The target, a BON domain-containing protein from a Bryobacteraceae bacterium, had the sequence: MRSLTVLLLGAALSTGVAAQSSDDGRITDEVRRRLAGDPDVKCGACEVDTVNGIVTIRGTVDKEKFRAKAEKLAKKVKGVKGITNELKVKNPL

The starting binder, a nanobody, had the sequence: QVQLQESGGGLVQPGGSLRLSCAASGTLSRLFDLGWYRQAPGKERELVASIYPTGRTSYAESVEGRFTISRDNVKNTLYLQMNSLKPEDTAMYYCRDALTDSWGQGTQVTVSS

Modelled complex:
């Protein structure tokens, strides 16, 4: 009767689909706050997504150093496993 | 800790081509960006090309259509193919692994007639 329940809980390492992290929402929110609140980066309009601890940041910044700082701020968030930094420098000086 | 070494720079005429290589002593990151940067004298270092964890690539507007970034995971090497070179491409070129914020020592590219 209950032998199949084995599959339900532990086996929820279900093949390749359970890649979603329950922590992704928290990571996204924290990264957004750090990017928007930083006096240099001020990236309130930047897009931030997190899938399985991999953060993607999109948008435009004025300088490479701000693009690099955004990456650094995101790295500090607990649970981040990787970063895809798609920020563009619109007007490199 | 990954150590990076650029090579393949040199002097080339406008319209010419060069292929830069970045050899890594360890495994190049798969979860952080790999990139090529350049710095001309008196200018800030700027991002030229990125390859993302997804395998997607991105380029600075000034080089799009002329430069191609790629990686070889067997050789553990990052490449930058540079075509249709212009004098404004003259700079020291660096590779970077964003995971460790590791940089190479650079290879000079000079485009001059």
């Amino acid at each position: 009767m209950r032998s199949l329940t084995v599959l339900l809980l532990g086996a929820a390492l279900s093949t390749g689909v359970a890649a979603q992290s329950s922590d992704d929402g928290r990571i996204t929110d924290e990264v957004r706050r750090r990017l928007a609140g930083d006096p240099d980066v001020k990236c309130g309009a930047c897009e931030v997504d997190t899938v399985n601890g991999i953060v993607t940041i999109r948008g435009t910044v004025d300088k490479e150093k701000f693009r690099a700082k955004a990456e650094k701020l995101a790295k500090k968030v607990k649970g981040v496993k990787g970063i895809t930094n798609e920020l563009k420098v619109k007007n490199p000086l | 800790q990954v150590q990076l070494q650029e090579s393949g720079g040199g002097l080339v005429q406008p319209g010419g081509s060069l292929r830069l290589s970045c050899a890594a002593s360890g495994t190049l990151s798969r979860l952080f960006d790999l990139g090529w940067y350049r710095q001309a004298p008196g200018k800030e270092r700027e991002l030229v090309a990125s390859i993302y964890p997804t395998g997607r690539t991105s380029y600075a507007e000034s080089v799009e259509g002329r430069f191609t970034i790629s990686r070889d995971n067997v050789k553990n090497t990052l490449y930058l193919q540079m075509n249709s070179l212009k004098p404004e491409d003259t700079a020291m070129y660096y590779c970077r692994d964003a995971l460790t914020d590791s940089w190479g020592q650079g290879t000079q590219v000079t485009v001059s007639s």

The site spanned strand and helix. The binder's CDR1 and CDR2 loops lay along target residues Lys81 to Glu86, while its framework and CDR3 met the target's helical Glu64, Arg67, Glu71 and Lys75. Numbering is sequential along each chain and follows no antibody scheme. All structures were predicted, and every verdict on binding was computed from them rather than measured. Each variant was compared with the best design so far, called the reference.

L31N+Y52F changed a leucine that touched target Ile54 and shared a backbone hydrogen bond with Ile83, and a tyrosine resting against target Thr84 and Glu86. The swap left a stronger predicted binder, which became the reference. Those contacts survived, Asn31 added a hydrogen bond to the backbone of target Lys81, and the binder's Leu99 backbone bonded to target Lys75. The added polar contacts may have helped, though neither mutation was tested alone here.

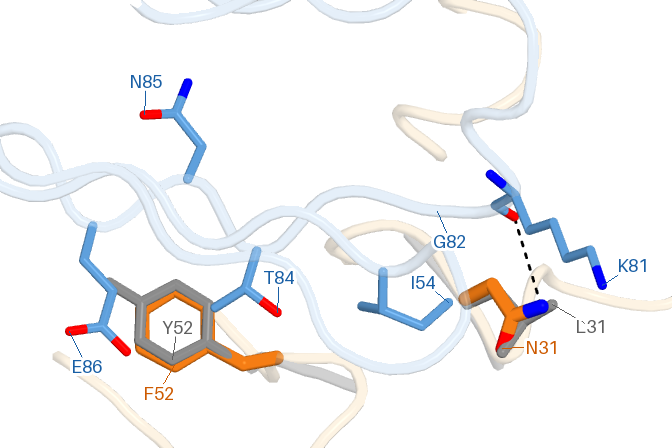
L31N+Y52F near target Ile54, Lys81, Thr84 and Glu86, with old side chains gray, new ones orange and target residues blue. These views use one predicted model apiece and draw its polar contacts as dashes; some don't hold up in repeat predictions, and the text doesn't count them.

F52L+P53V replaced a ring covering target Thr84 and Glu86 and a proline touching Thr84. It rendered the binder less potent in the prediction. Leu52 reached only Glu86, while Val53 kept the Thr84 contact and added a backbone hydrogen bond. The loss of the broad aromatic face or of proline's rigidity may have outweighed the new bonds, including a salt bridge from binder Asp101 to target Lys75.

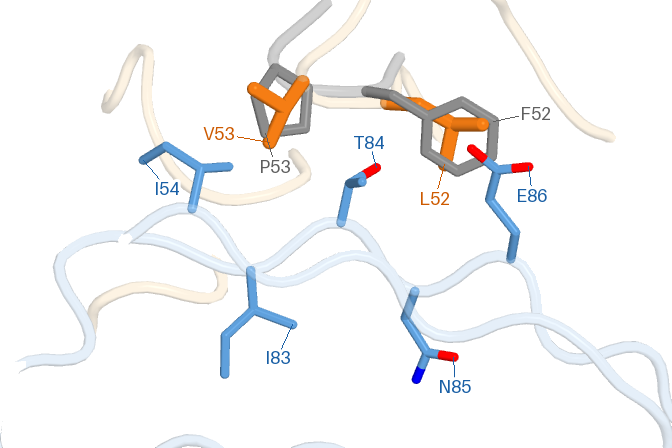
F52L+P53V beside target Ile83, Thr84, Asn85 and Glu86.

R96F+L99T removed an arginine paired with target Glu71, close to Arg67, and changed the leucine whose backbone bonded to target Lys75. Predicted binding deteriorated sharply. No reliable arrangement of the complex emerged, so new contacts could not be read, but phenylalanine could not have kept the salt bridge.

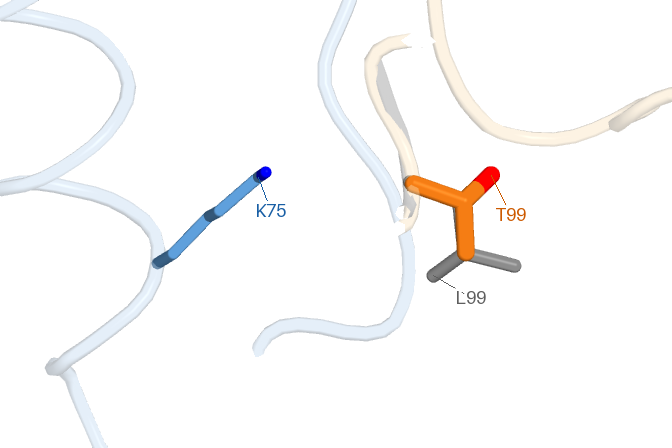
L99T beside target Lys75.

P53G+R96I altered the proline on target Thr84 and the same arginine. Affinity was estimated to be far below that of the reference, and the binder could not be placed with confidence. The missing charge was again a plausible cause, although glycine might also have loosened CDR2.

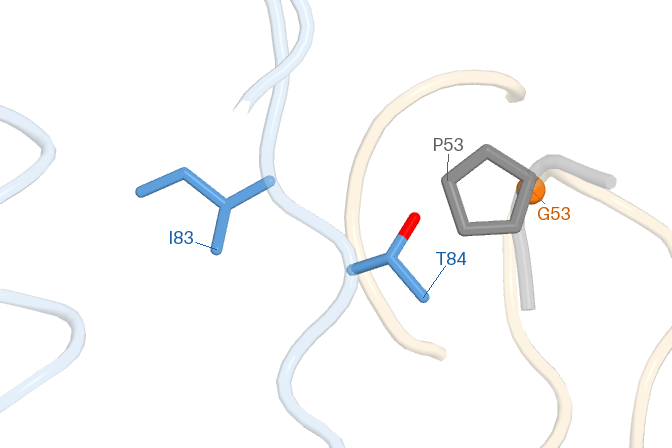
P53G beside target Ile83 and Thr84.

T54N changed a CDR2 threonine that had no consistent contact with the target. Modelled binding moved upward, and the mutation was carried forward. Asn54 made no lasting contact either, so the contacts did not explain the gain.

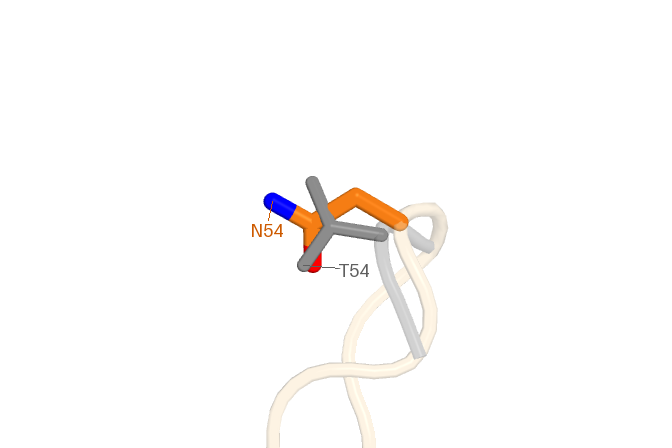
T54N, with no target residue near enough to be drawn.

F32V+R96H replaced a phenylalanine nestled against target Lys75, Lys81, Gly82 and Ile83, together with the arginine bridging to Glu71. Predicted affinity sank far below the reference, with no dependable binding mode. Valine offered less surface than the ring, and histidine, mostly neutral, was probably a poor partner for glutamate. Either could have been responsible.

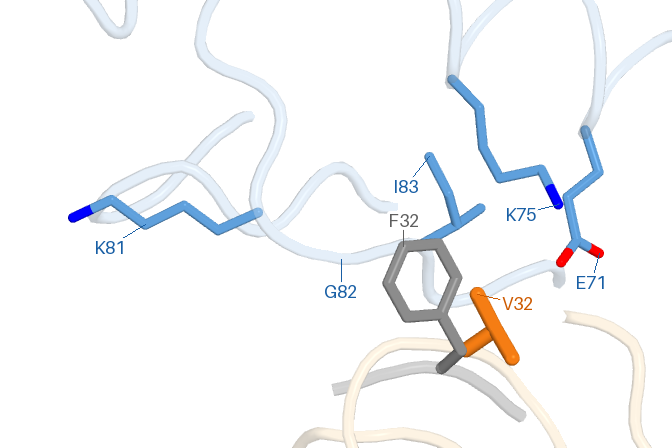
F32V among target Glu71, Lys75, Lys81, Gly82 and Ile83.

S50G removed a CDR2 side chain with no regular partner on the target. The swap left a weaker predicted binder. Gly50 also lacked a partner, but binder Ser58 lost its hydrogen bond to target Lys88, and binder Arg56 no longer sat near target Arg58. Glycine may have let this segment shift.

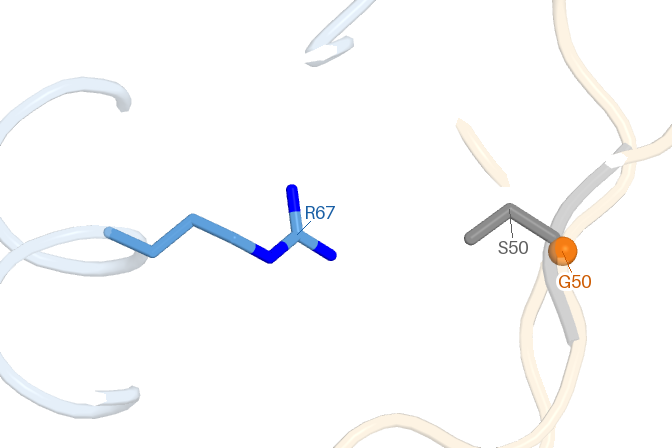
S50G near target Arg67.

L99W enlarged the CDR3 residue whose backbone bonded to target Lys75. It rendered the modelled binder less potent. Trp99 only grazed Lys75 and the hydrogen bond was gone, suggesting that the bulky indole displaced the backbone.

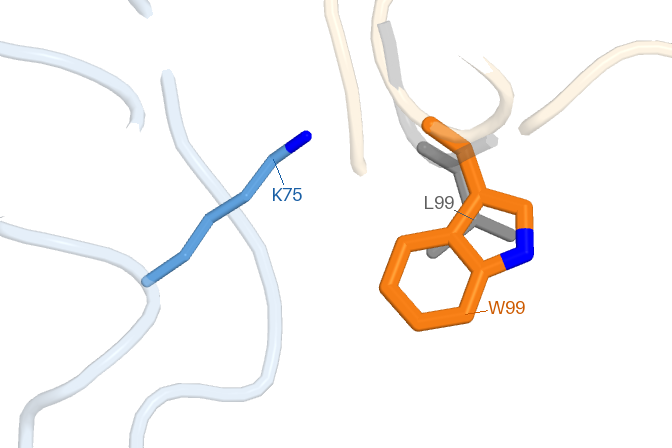
L99W beside target Lys75.

F52Y+L99K changed that leucine again and restored the hydroxyl to the ring lying over target Thr84, Asn85 and Glu86. Predicted binding improved, and this variant became the reference. Tyr52 touched Thr84 and Glu86, while Lys99 kept the backbone bond to target Lys75. No new contact accounted for the gain, but a flexible lysine evidently accommodated the bond that tryptophan had lost.

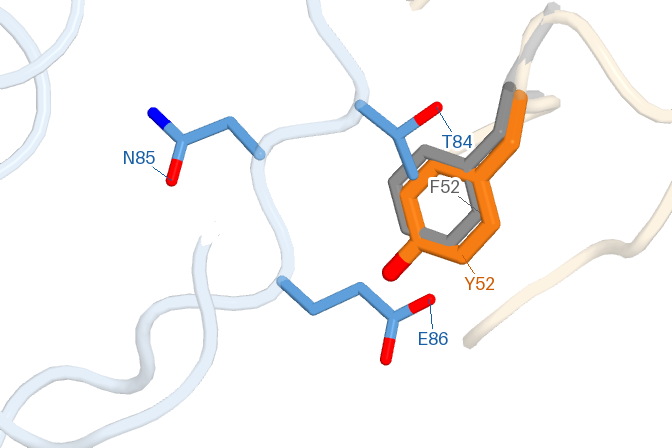
F52Y beside target Thr84, Asn85 and Glu86.

P53T+S58Y replaced the proline, now against target Ile83 and Thr84, and a serine that just brushed target Lys88. Affinity was estimated to be much lower than that of the reference, and no trustworthy complex was obtained. A less constrained loop or crowding by the tyrosine could have been the cause.

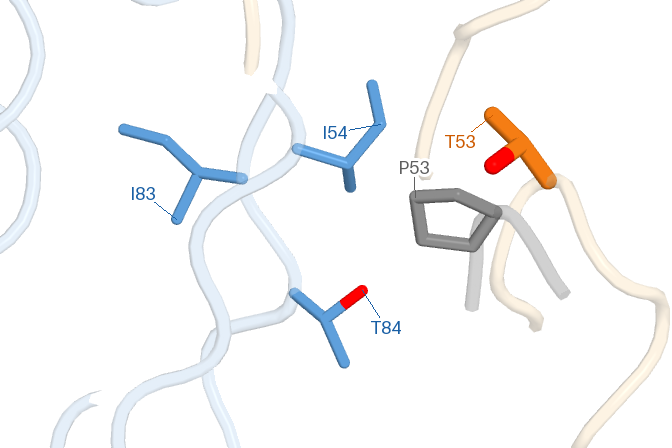
P53T near target Ile54, Ile83 and Thr84, with the variant laid onto the reference's pose.

N31T+D33N changed two CDR1 residues. Asn31 had touched target Ile54 and paired with the Ile83 backbone. Asp33 had lain against target Thr84 and Asn85, bonding to the latter's backbone, near the like-charged Glu71. Modelled binding moved neither clearly up nor down, and the reference was retained. Thr31 kept the old contacts and bonded to the target's Lys81 backbone, while Asn33 kept the Asn85 bond but shed the charge and the Thr84 contact. Preserving the hydrogen bonds seemed to be enough.

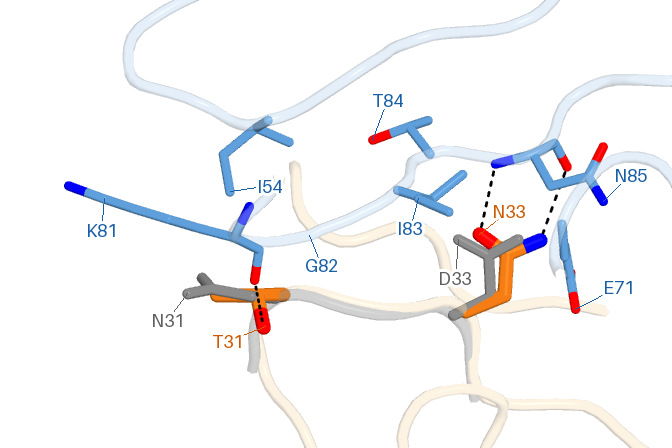
N31T+D33N near target Ile54, Glu71, Lys81, Ile83 and Asn85.

N31R+P53V altered the asparagine beside target Ile54 and Ile83 and the proline against Ile83 and Thr84. Predicted affinity fell far below the reference, leaving the binder's position uncertain. Valine at 53 had earlier allowed a defined complex, which cast suspicion on the long, charged arginine, although the backgrounds differed.

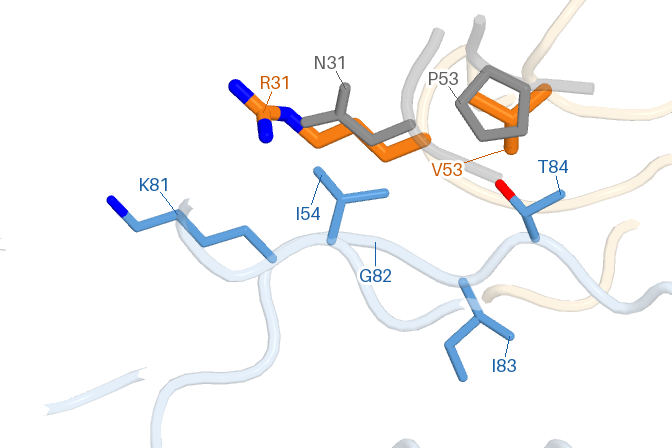
N31R+P53V near target Ile54, Lys81, Ile83 and Thr84.

Y52F, on its own, removed the hydroxyl from the ring on target Thr84 and Glu86. The swap left an about equally good predicted binder, and the reference kept tyrosine. Phe52 made the same contacts, though a salt bridge from binder Glu44 to target Lys63 disappeared. The hydroxyl thus seemed dispensable, pointing to L99K, and less directly L31N, as the useful mutations in their respective pairs.

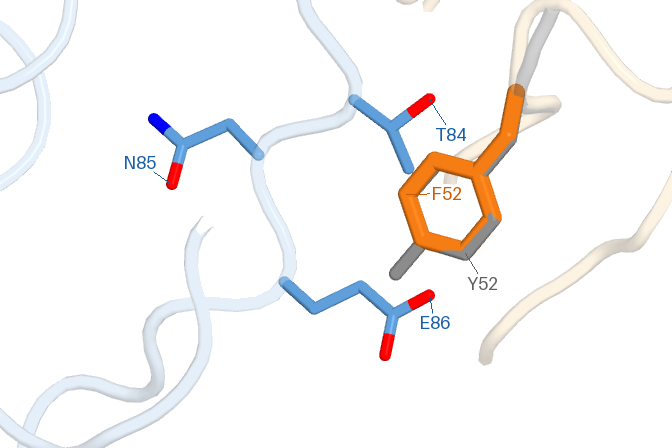
Y52F beside target Thr84, Asn85 and Glu86.

F32Y+D33G added a hydroxyl to the ring against target Lys75 and Lys81 to Ile83, and removed the side chain bonded to target Asn85. Predicted binding deteriorated severely, with no credible placement of the binder. The hydroxyl may have fitted poorly, and glycine could not have supplied a side-chain hydrogen bond.

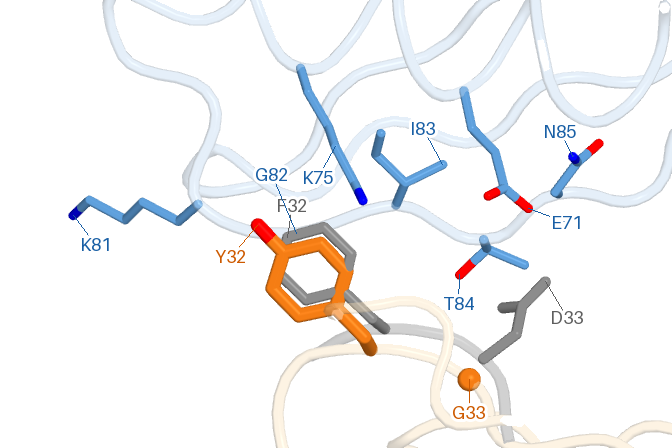
F32Y+D33G near target Lys75, Ile83 and Asn85, with the variant laid onto the reference's pose.

D33G+Y52N removed the same aspartate along with the ring on target Thr84 and Glu86. Affinity was estimated to be far lower than that of the reference. Gly33 merely skimmed target Ile83, Asn52 reached only Thr84, and binder Tyr37 lost its bond to target Arg67. New contacts from binder Leu47 to target Glu64 and binder Asp101 to target Lys72 apparently could not make up for the reduced contact along the strand.

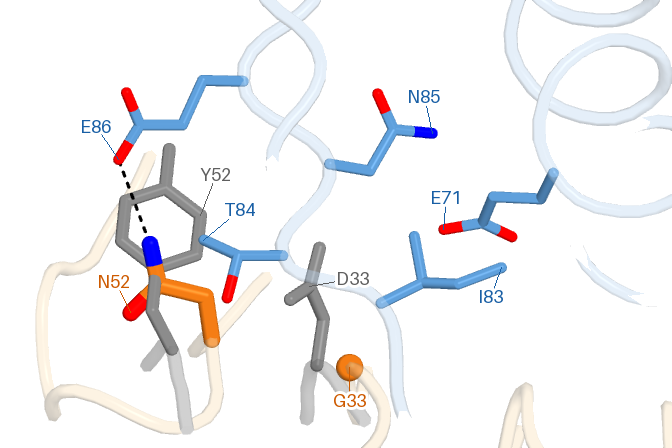
D33G+Y52N near target Ile83, Thr84, Asn85 and Glu86.

N31S+D33L shortened the residue beside target Ile54 and replaced the aspartate bonded to target Asn85. Modelled binding moved steeply downward, and no reliable complex emerged. Leucine roughly matched aspartate's shape but lacked its hydrogen-bonding group, a likely liability, though the serine could have contributed.

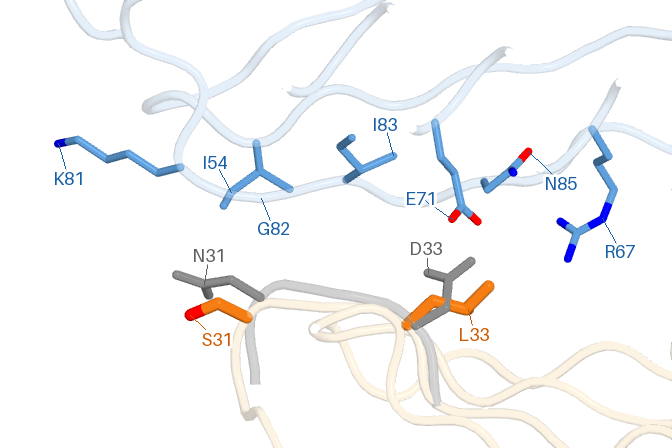
N31S+D33L near target Ile54, Glu71, Ile83 and Asn85, with the variant laid onto the reference's pose.

The best design carried L31N+T54N+L99K, with position 52 back at tyrosine. It was predicted to bind far better than the start, through a confidently modelled interface. Its sequence was: QVQLQESGGGLVQPGGSLRLSCAASGTLSRNFDLGWYRQAPGKERELVASIYPNGRTSYAESVEGRFTISRDNVKNTLYLQMNSLKPEDTAMYYCRDAKTDSWGQGTQVTVSS

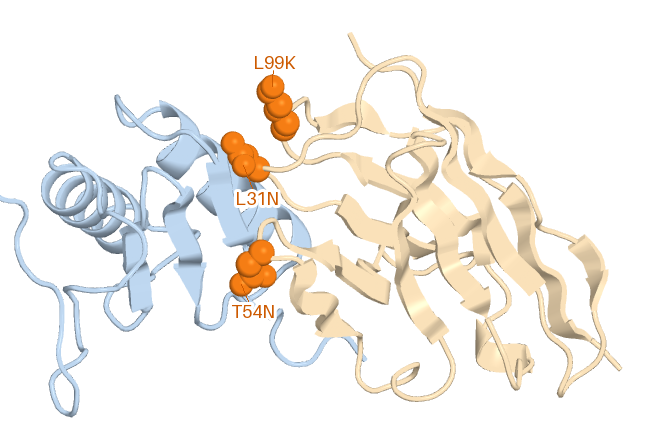
The final complex, with the target pale blue, the binder pale orange and side chains that differ from the start as orange spheres.

The predictions favored a binder that hydrogen-bonded to the target's backbone around Ile83 and Asn85 and covered the neighboring surface with rings. In CDR1, that meant compact polar residues at 31 and 33, asparagine with aspartate or threonine with asparagine, flanking Phe32. In CDR2, it meant tyrosine or phenylalanine at 52 over target Thr84 and Glu86, followed by Pro53. Binder Ser50 and Asn54 were preferred despite lacking steady contacts.

On the helical side, the favored designs kept binder Arg96 opposite target Glu71 and framework Tyr37 by target Glu64 and Arg67. The binder's backbone at 98 and 99 bonded to target Lys75, with lysine the apparent preference at 99.

The predictions argued directly against glycine at binder position 50 and tryptophan at 99. They also disfavored every variant that replaced Phe32, Pro53 or Arg96, removed the ring at 52, or put glycine or leucine at 33, although those mutations always came in pairs and their separate costs remained unresolved.